Fitting an antibody to a greasy strand and its polar edge on a BrnT family toxin

The target here was a BrnT family toxin from Sphingomonadaceae, the toxin half of a bacterial toxin-antitoxin pair, and the sequence shown may be one domain of it. The site posed a mixed chemical problem. Its middle was a run of hydrophobic residues, L33, V34, I35 and P36, with F42, F56, A58 and V64 close by. Around that lay more polar ground: E47, K76 and S78, and the loop residues G60 and T61, whose backbone can form hydrogen bonds. A binder therefore had to cover greasy surface without overfilling it, and still satisfy the polar groups near the rim.

The target's sequence: MIIVWDEPKRQANLVEHGIDFADMGAGFFLSVLVIPAMDGRFAAIGEMHGTITVIFAAVGTEGVSLIFARPASITKPSLLP

The binder was an antibody Fv, a heavy-chain and a light-chain variable domain, with residues numbered straight along each chain. Each step made one or two replacements in the best design so far. Structures and outcomes alike were computed by a model, and nothing was measured in the laboratory.

The starting design: VH: QVQLQQSGPGLVKPSGTLSLTCAVSGASINPLDQLSWVRQSPGRGLEWIGGIIPEDITSYSPSLKSRVTMSVDQPKNQFSLHLTSVTAADTAVYYCARKYKRSVYWGQGTLVTVSS VL: DIQLTQSPSSLSVSVGDRVTITCRASQAIIFLLAWYQQKPGKAPKLLLYAADNLQSGVPSRFSGSGSGTDFTLTISSLQPEDFATYYCQHLTLNGFFGGGTKVEIK

In silico complex, binder last:
């Protein structure tokens, strides 16, 4: 699995939510809940120093593009931007 | 050890309501659970009925959406399936399932027959 | 909604044969696929998670491959206990199943 992102989005996400896309490994995606999201994207809900919600999309057949990550609400982790 | 124990009637009259309950032991139902119901008609494959992330989101199969309701009773550590207006086509073995991280736990299965 | 198409629908094989089962998704699903084994009268058993990750206690003769739309379950040398029906499932809240592949003795 290849994990990619847009670097300005990585910087913004780190500033706004304290989550760095660069710290996210393939192992995170092996233990998450996944919900379909808008525009063919997906939401992953999992543990990375607390519960987080990650929006991602397919890149080709083997890659994921990280779009957005935030701390999840404990009561409604699936709430998305 | 996590276990899922199903209960509910195995015989339902046409036009009635199918109601099943799945009791979870060995773990508490929590917001990282994916709870689901799956059925299997005689001689056919597995059919996903619906899924719940507790207190967050519920999703139903489009073919059953108008007749299905699923719910979670967290105090009792149980989740339930209700399917209304049943016909012979709803005769199947019904399974509950709990997905937590990489683990999937299944109930024992309940044969529900829709017959007069 | 995703459709999963398994092929073949059934196989007639002998102990020791290499078995290959395919699952094709109607849209790209990356690695979001699980494989199950089901024997008559029993609940399904998870074999592989996220396309190619072997579950604990599952024999190493089982393996998975693929990503995107085309996925394969392989049994390298079929054993007597492997005669069963195999299903793929989409690994999201909307957990649709493939139609199944029945592996029978020749």
């Amino acid at each position: 699995m290849i994990i990619v992102w847009d670097e300005p989005k990585r910087q913004a996400n780190l500033v706004e939510h304290g989550i760095d896309f660069a710290d996210m490994g393939a192992g995170f995606f092996l233990s998450v809940l996944v919900i379909p999201a808008m525009d063919g994207r997906f939401a992953a809900i999992g543990e990375m120093h607390g519960t987080i919600t990650v929006i991602f999309a397919a890149v080709g057949t083997e890659g994921v593009s990280l779009i957005f990550a935030r701390p999840a609400s404990i009561t409604k982790p699936s709430l998305l931007p | 050890q996590v276990q899922l124990q199903q209960s509910g009637p195995g015989l339902v009259k046409p036009s009635g309501t199918l109601s099943l309950t799945c009791a979870v032991s060995g773990a508490s139902i929590n917001p990282l659970d994916q709870l689901s119901w799956v059925r299997q008609s005689p001689g056919r494959g597995l059919e996903w009925i619906g899924g719940i992330i507790p207190e967050d989101i519920t999703s139903y199969s489009p073919s059953l959406k108008s007749r299905v309701t699923m719910s979670v009773d967290q105090p009792k550590n149980q989740f339930s399936l209700h399917l209304t207006s049943v016909t012979a086509a709803d005769t199947a073995v019904y399974y509950c399932a709990r997905k937590y991280k990489r683990s999937v736990y299944w109930g024992q299965g309940t044969l529900v027959t829709v017959s007069s | 909604d995703i459709q999963l198409t398994q092929s073949p629908s059934s196989l007639s094989v002998s102990v020791g044969d290499r078995v290959t089962i395919t699952c094709r998704a109607s849209q790209a699903i990356i690695f979001l696929l699980a494989w199950y084994q089901q024997k008559p009268g029993k609940a399904p058993k998870l074999l592989l998670y996220a396309a190619d990750n072997l579950q604990s206690g599952v024999p190493s003769r089982f393996s998975g491959s693929g990503s995107g739309t085309d996925f394969t379950l392989t049994i390298s040398s079929l054993q007597p206990e492997d005669f069963a029906t195999y299903y793929c499932q989409h690994l999201t809240l909307n957990g649709f199943f493939g139609g199944g592949t029945k592996v029978e003795i020749k």

The first step was light-chain I30→Y, in the first light-chain binding loop. For this replacement, predicted binding to the target was far lower, so the starting design stayed the best so far. The original I30 lay against target F42, F56, A58 and V64, a wholly hydrophobic neighborhood. With tyrosine there, the model could not place the complex reliably, so no new contacts can be read. A likely reason is size: tyrosine is much bulkier than isoleucine, and it brings a polar hydroxyl to a greasy spot.

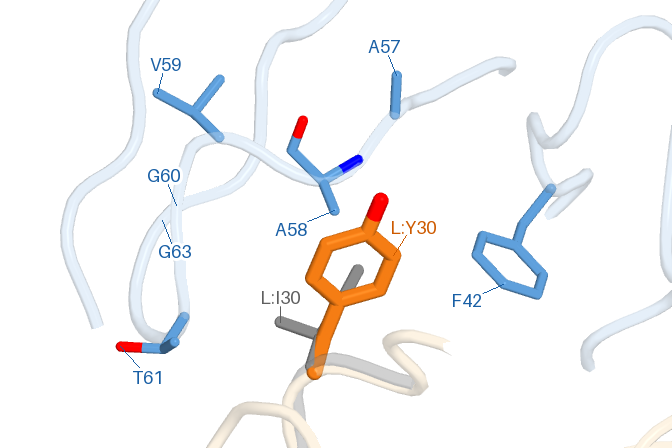
Light-chain I30→Y laid onto the earlier design's pose, with the old side chain in gray, the new one in orange and target residues including F42, A58, G60 and T61 in blue. These views use one predicted model apiece and draw its polar contacts as dashes; the description keeps to bonds found in a majority of the models.

Step two paired heavy-chain K99→D, in the third heavy-chain loop, with light-chain F31→V, next door to I30. For the double variant, the predicted strength of binding shrank greatly, and the starting design was kept. Before the change, the K99 side chain made a hydrogen bond to the backbone of target V32, while F31 rested on target M1 and F29. Afterward the predicted placement was too uncertain to interpret. One replacement reversed a charge and the other removed an aromatic ring; either could have hurt, and this step cannot separate them.

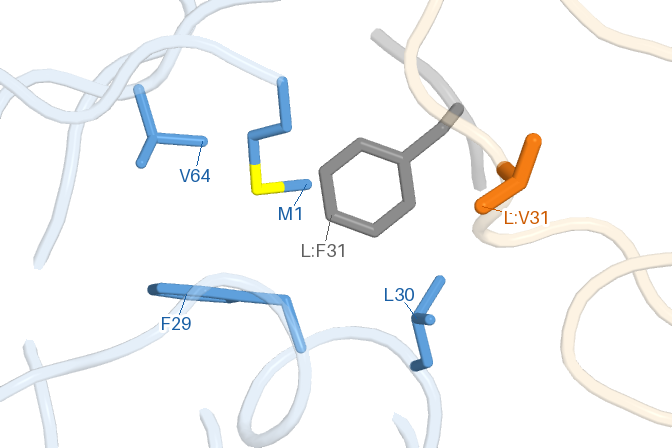
Light-chain F31→V, shown near target M1, F29, L30 and V64.

Step three was light-chain N53→D, in the second light-chain loop. Due to N53→D, the modelled interaction was severely undermined, and the starting design remained in place. N53 had been in contact with target L30, and the variant gave no dependable pose to compare. The two side chains are nearly the same size, so the likelier culprit is the new negative charge, which is poorly suited to a leucine neighbor.

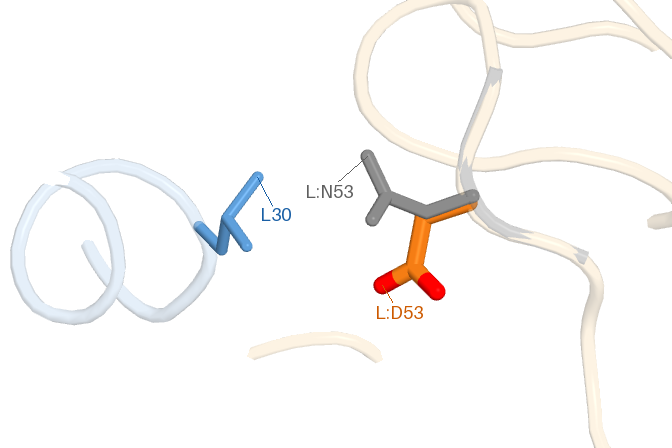
Light-chain N53→D, shown near target L30.

Step four was light-chain L91→F, in the third light-chain loop. Computationally, the binder carrying L91→F bound far less favorably than the best design so far, which did not change. L91 had only a slight contact with target V34, so lost contacts do not explain the size of the drop, and the variant's own placement was unreliable. Perhaps the larger ring disturbed the loop itself, but that is a guess.

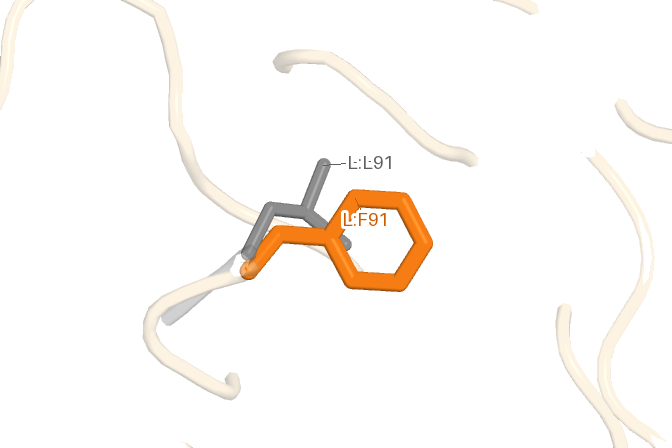
Light-chain L91→F, with no target residue close enough to be drawn.

Step five returned to light-chain position 30, this time with I30→G. If this replacement were made, binding to the target would probably be badly compromised, and the starting design was kept again. Glycine has no side chain with which to meet target F42, F56, A58 and V64, the residues that I30 had covered. That loss of hydrophobic surface is a reasonable explanation, although the model again offered no trustworthy pose.

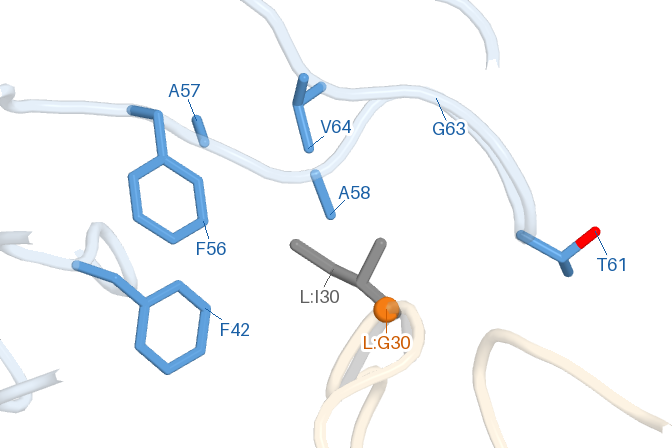
Light-chain I30→G laid onto the earlier design's pose, shown near target residues including F42, F56, A58 and V64.

Step six moved to the first heavy-chain loop, with D33→S. For D33→S, binding to the target was predicted to be higher, and this variant became the best design so far. The listed contacts hardly account for it: both the old aspartate and the new serine touched target L33 only lightly. The plausible reading is about charge. Aspartate brings a full negative charge close to a hydrophobic leucine, and serine is small and neutral.

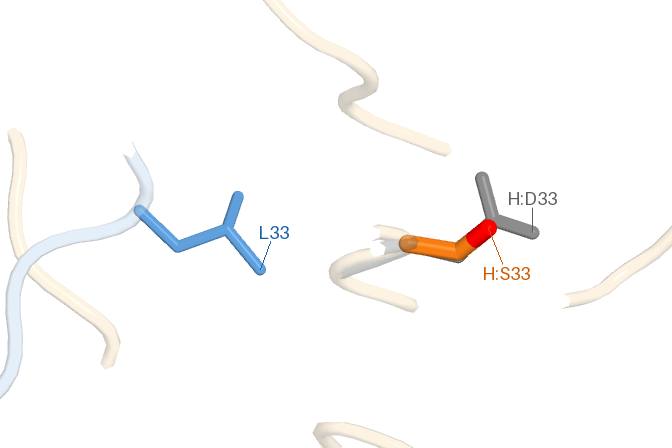
Heavy-chain D33→S, shown near target L33.

Step seven, built on S33, was light-chain F31→Y. For this variant, the predicted strength of binding persisted at about the same level, so the design was not replaced. F31 had been lying against target M1, F29 and V64. Y31 kept M1 and made a side-chain hydrogen bond to the backbone of F29, but its packing against F29 and V64 was no longer listed. Elsewhere, heavy-chain L32 picked up target G46 and light-chain T92 let go of target F42. The new hydrogen bond may simply have paid for the lost packing.

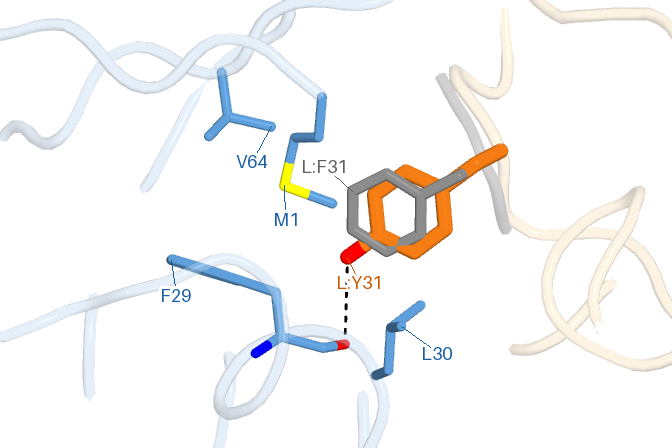
Light-chain F31→Y, shown near target M1, F29, L30 and V64.

Step eight was heavy-chain K99→W. Due to K99→W, the interaction was predicted to be severely undermined, and the best design so far stood. K99 had been using its side chain for a hydrogen bond to the backbone of target V32. Tryptophan is far bulkier and lacks lysine's charged, flexible end, so it probably could not do the same job. The model gave no firm placement that would show what it did instead.

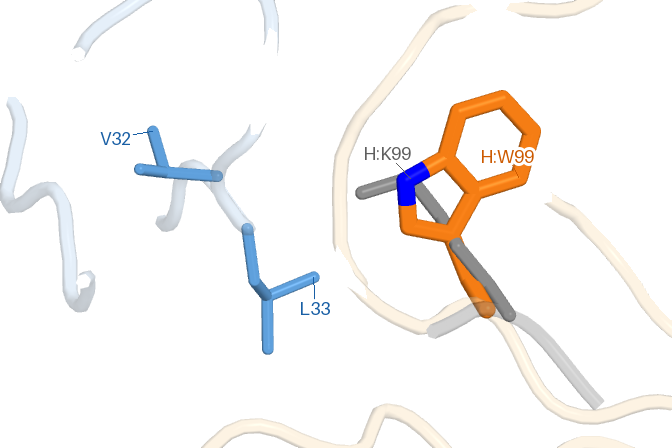
Heavy-chain K99→W, shown near target V32 and L33.

Step nine came back to light-chain position 30 with I30→A. Computationally, the binder carrying I30→A bound far more favorably than the best design so far, and it took that place. A30 kept contact with target A58 and gave up F42, F56 and V64, but its backbone now formed a hydrogen bond with the backbone of target G60. Nearby, light-chain L32 reached target F56, and G66 made a backbone hydrogen bond to target T61. S67 exchanged its side-chain hydrogen bond to T61 for one from its backbone. The smaller side chain may have let the loop settle closer to the target, while still offering the bit of hydrophobic surface that glycine lacks.

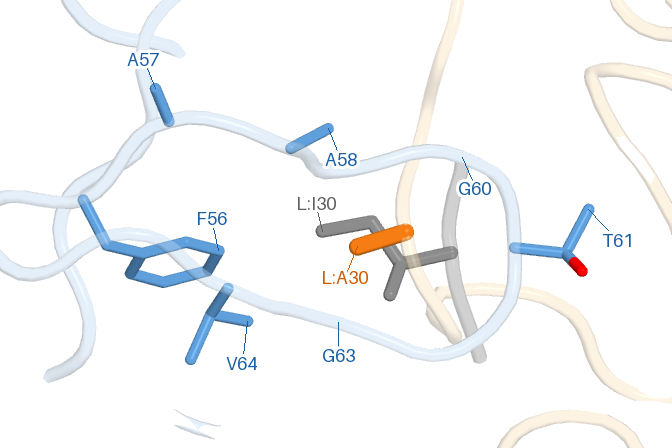
Light-chain I30→A, shown near target residues including F56, A58, G60, T61 and V64.

Step ten was light-chain L32→N, in the same loop. If L32→N were made, binding would probably be badly compromised, so the design with A30 was kept. L32 had been resting on target V34, F42 and F56; N32 held on to V34 alone. The backbone hydrogen bonds from A30 to G60 and from G66 and S67 to T61 also disappeared, though heavy-chain R102 gained a hydrogen bond to target S31. The simplest inference is that a polar side chain was a poor exchange for leucine among aromatic rings.

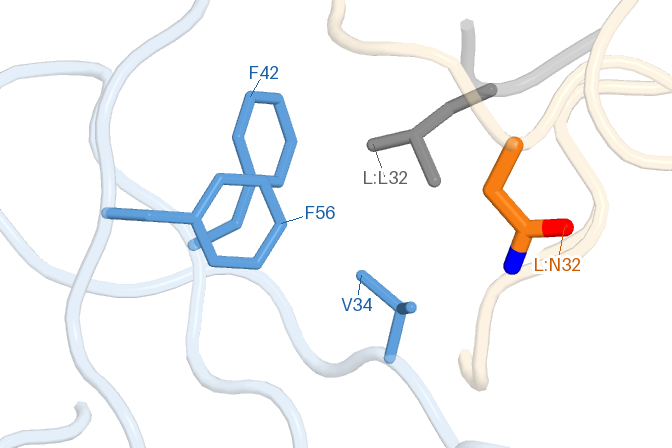
Light-chain L32→N, shown near target V34, F42 and F56.

Step eleven combined heavy-chain E55→R, in the second heavy-chain loop, with light-chain A50→Y, in the second light-chain loop. For the pair, binding to the target was predicted to be lower, and the best design so far was retained. Y50 looked busy: it lay against target F29 and L30, and its side chain made a hydrogen bond to the backbone of V32. R55, like E55 before it, only grazed target T75 and K76. Meanwhile, light-chain N53 lost target L30, and the backbone hydrogen bonds from A30 to G60 and from G66 to T61 went missing. Arginine near K76 sets like charges together, which may have contributed, but the step does not show which replacement did the harm.

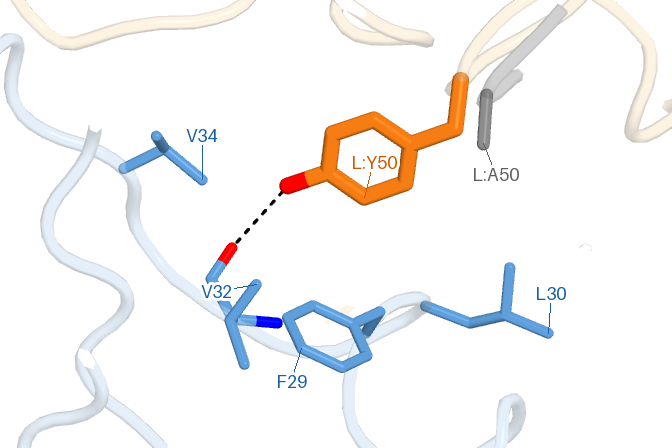
Light-chain A50→Y, shown near target F29, L30, V32 and V34.

Step twelve was light-chain A28→W, near the start of the first light-chain loop. For the A28→W variant, the predicted strength of binding shrank greatly, and the design did not advance. A28 had sat lightly beside target F42, A58 and G60. The variant's pose could not be trusted, but the chemistry suggests crowding, since tryptophan is the largest side chain and alanine one of the smallest.

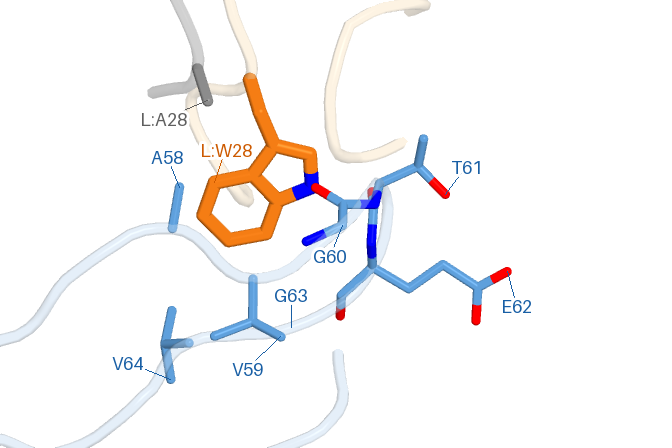
Light-chain A28→W, shown near target residues including A58, G60, T61, E62 and V64.

Step thirteen replaced two neighbors in the second heavy-chain loop, D56→Y and I57→S. Due to this pair, the predicted interaction was essentially undisturbed, and the best design so far was left as it was. D56 had touched target K76, P77 and S78 and formed hydrogen bonds with S78, including its backbone. Y56 traded these for I45, A72 and P77, while S57 still met I35 as I57 had. Heavy-chain K99 gained contact with target L33, but the light-chain backbone hydrogen bonds to G60 and T61 were lost. It seems that new hydrophobic contact roughly offset the polar contact given up, though the two replacements were not tested apart.

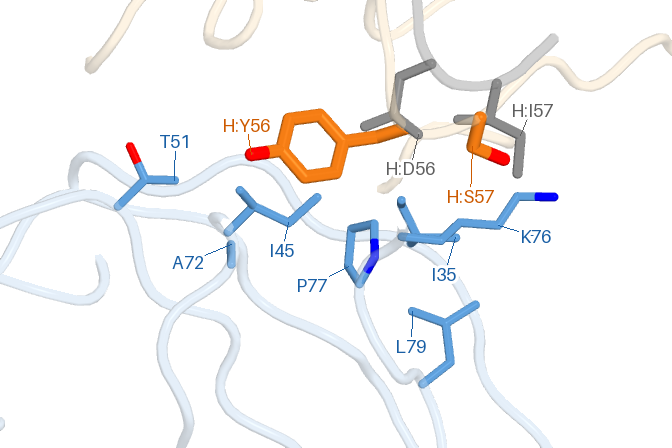
Heavy-chain D56→Y and I57→S, shown near target residues including I35, I45, A72, K76 and P77.

Step fourteen was heavy-chain L32→Q, in the first heavy-chain loop. Computationally, the binder carrying L32→Q bound far less favorably than the best design so far, which was kept. L32 had lain against target E47. Q32 managed only light touches on L33, E47 and T51, and the light-chain backbone hydrogen bonds to G60 and T61 dropped out, although the S67 side chain regained one to the T61 backbone. Glutamine is polar where leucine is greasy, and that loss of hydrophobic character probably mattered, even with a charged residue as the closest partner.

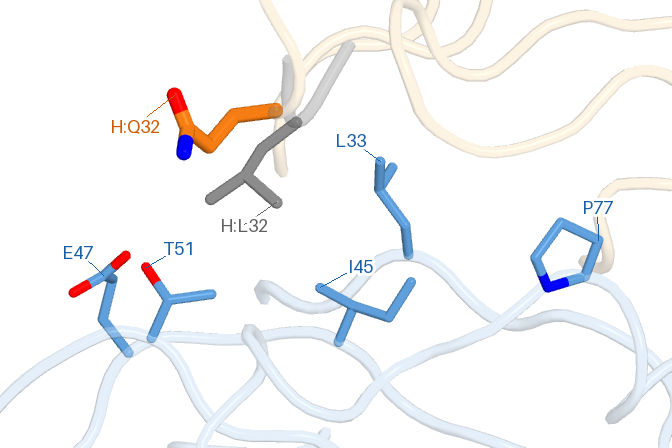
Heavy-chain L32→Q, shown near target L33, I45, E47, T51 and P77.

Step fifteen joined light-chain N53→L with light-chain L93→F, in the third light-chain loop. If both were made, binding would probably be seriously compromised, and the best design so far held its place. Oddly, both positions kept their own partners: L53 still met target L30, and F93 still shared a backbone hydrogen bond with V34. The losses lay elsewhere. Heavy-chain L32 left E47, heavy-chain K99 lost its hydrogen bond to the V32 backbone, and A30 lost the one to G60. New contacts from heavy-chain P31 to target P77 and from light-chain S67 to T61 and E62 did not make up for them. The extra bulk at position 93 may have shifted the binder, but the pairing leaves that open.

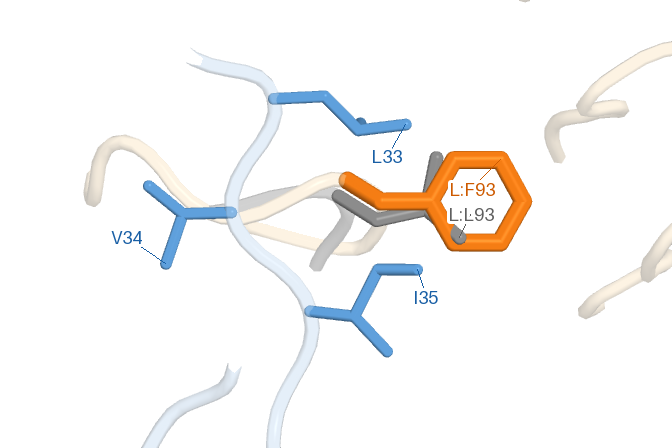
Light-chain L93→F, shown near target L33, V34 and I35.

Step sixteen was light-chain F31→M. For F31→M, binding to the target was predicted to be far lower, and the design was not carried forward. F31 had been covering target M1, F29 and V64, with a backbone hydrogen bond to T61. M31 kept only M1, and the neighboring backbone hydrogen bonds to G60 and T61 vanished too. Methionine is hydrophobic and fairly long, so the missing piece is probably the aromatic ring.

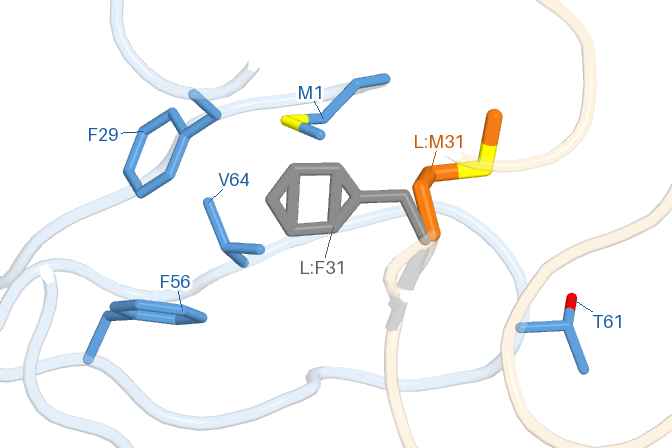
Light-chain F31→M, shown near target M1, F29, F56, T61 and V64.

Step seventeen brought together light-chain F31→Y and light-chain L93→I. For this double variant, the predicted strength of binding grew, and it became the best design so far. Y31 lay against target M1, F29, F56 and V64, and its side chain made a hydrogen bond to the F29 backbone. I93 kept the backbone hydrogen bond with V34 and added contact with I35. There were costs: A30 lost its hydrogen bond to G60, L32 lost F56, and the S67 backbone lost T61. F31→Y alone had been neutral earlier, but that was before A30 was in place. The gain could therefore come from I93, from the new setting, or from the two replacements together.

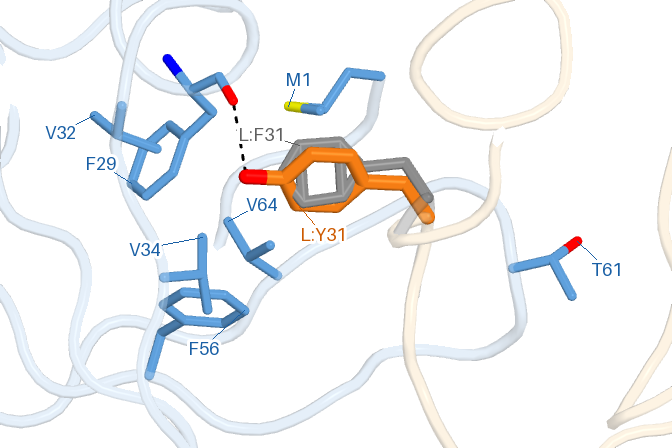
Light-chain F31→Y, shown near target residues including M1, F29, F56, T61 and V64.

Step eighteen replaced two residues of the first heavy-chain loop, P31→K and S33→Y. Due to the pair, the interaction was predicted to be undisturbed, and the best design so far was unchanged. P31 had lightly touched target L33 and P77; K31 did the same and added a brush with I74. Y33, like S33, made only slight contact with L33. With so little contact before or after, a flat result is unsurprising.

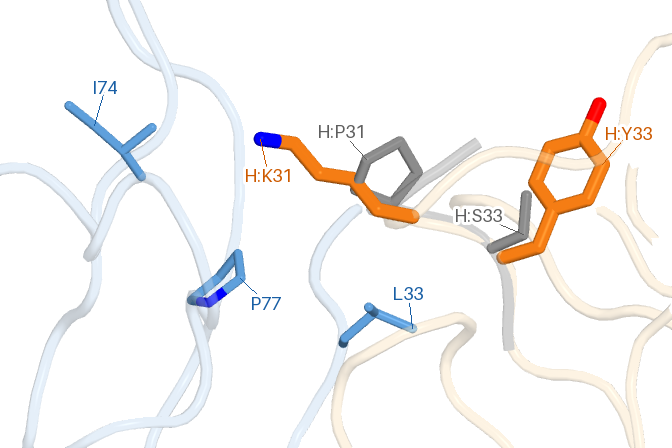
Heavy-chain P31→K and S33→Y, shown near target L33, I74 and P77.

That left the design from step seventeen as the overall best, predicted to bind far better than the start. It carried heavy-chain D33→S and light-chain I30→A, F31→Y and L93→I.

The final design: VH: QVQLQQSGPGLVKPSGTLSLTCAVSGASINPLSQLSWVRQSPGRGLEWIGGIIPEDITSYSPSLKSRVTMSVDQPKNQFSLHLTSVTAADTAVYYCARKYKRSVYWGQGTLVTVSS VL: DIQLTQSPSSLSVSVGDRVTITCRASQAIAYLLAWYQQKPGKAPKLLLYAADNLQSGVPSRFSGSGSGTDFTLTISSLQPEDFATYYCQHLTINGFFGGGTKVEIK

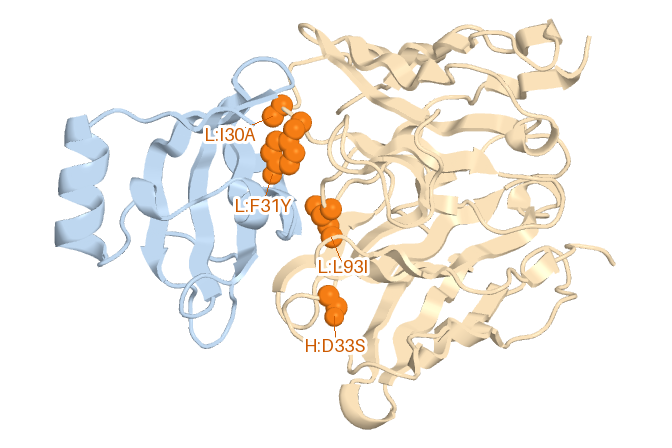
The whole final complex, with the target in pale blue, the binder in pale orange and the side chains that differ from the start as orange spheres.

So what does this target want from a binder? The predictions favor a light-chain first loop that is small at one point and greasy at the next. Position 30 does best with alanine: isoleucine was workable but much poorer, while tyrosine and glycine both failed badly. Position 31 favors an aromatic ring over target M1, F29 and V64, with phenylalanine and tyrosine both serviceable and methionine a poor substitute. Valine also fared badly there, but only alongside a second replacement. Position 32 should stay leucine, facing V34 and F42, and position 28 should stay small.

In the third light-chain loop, position 93 accepts leucine or isoleucine beside V34; phenylalanine is doubtful, since it was tried only with N53→L. Position 91 is best left as leucine, although its contacts do not say why. At position 53, asparagine is the safe choice near L30, and a negative charge there is best avoided.

On the heavy chain, the predictions favor leucine at position 32 beside E47, and lysine at position 99 for its hydrogen bond to the V32 backbone. Position 33 prefers a neutral residue to aspartate. Positions 56 and 57 look more forgiving, at least when changed together. The pair of arginine at heavy-chain 55 and tyrosine at light-chain 50 is one to avoid, with the blame still unassigned.

The broader lesson is to match size as carefully as polarity. Here the largest predicted gain came from a smaller side chain, and appealing new contacts did not always bring a better prediction.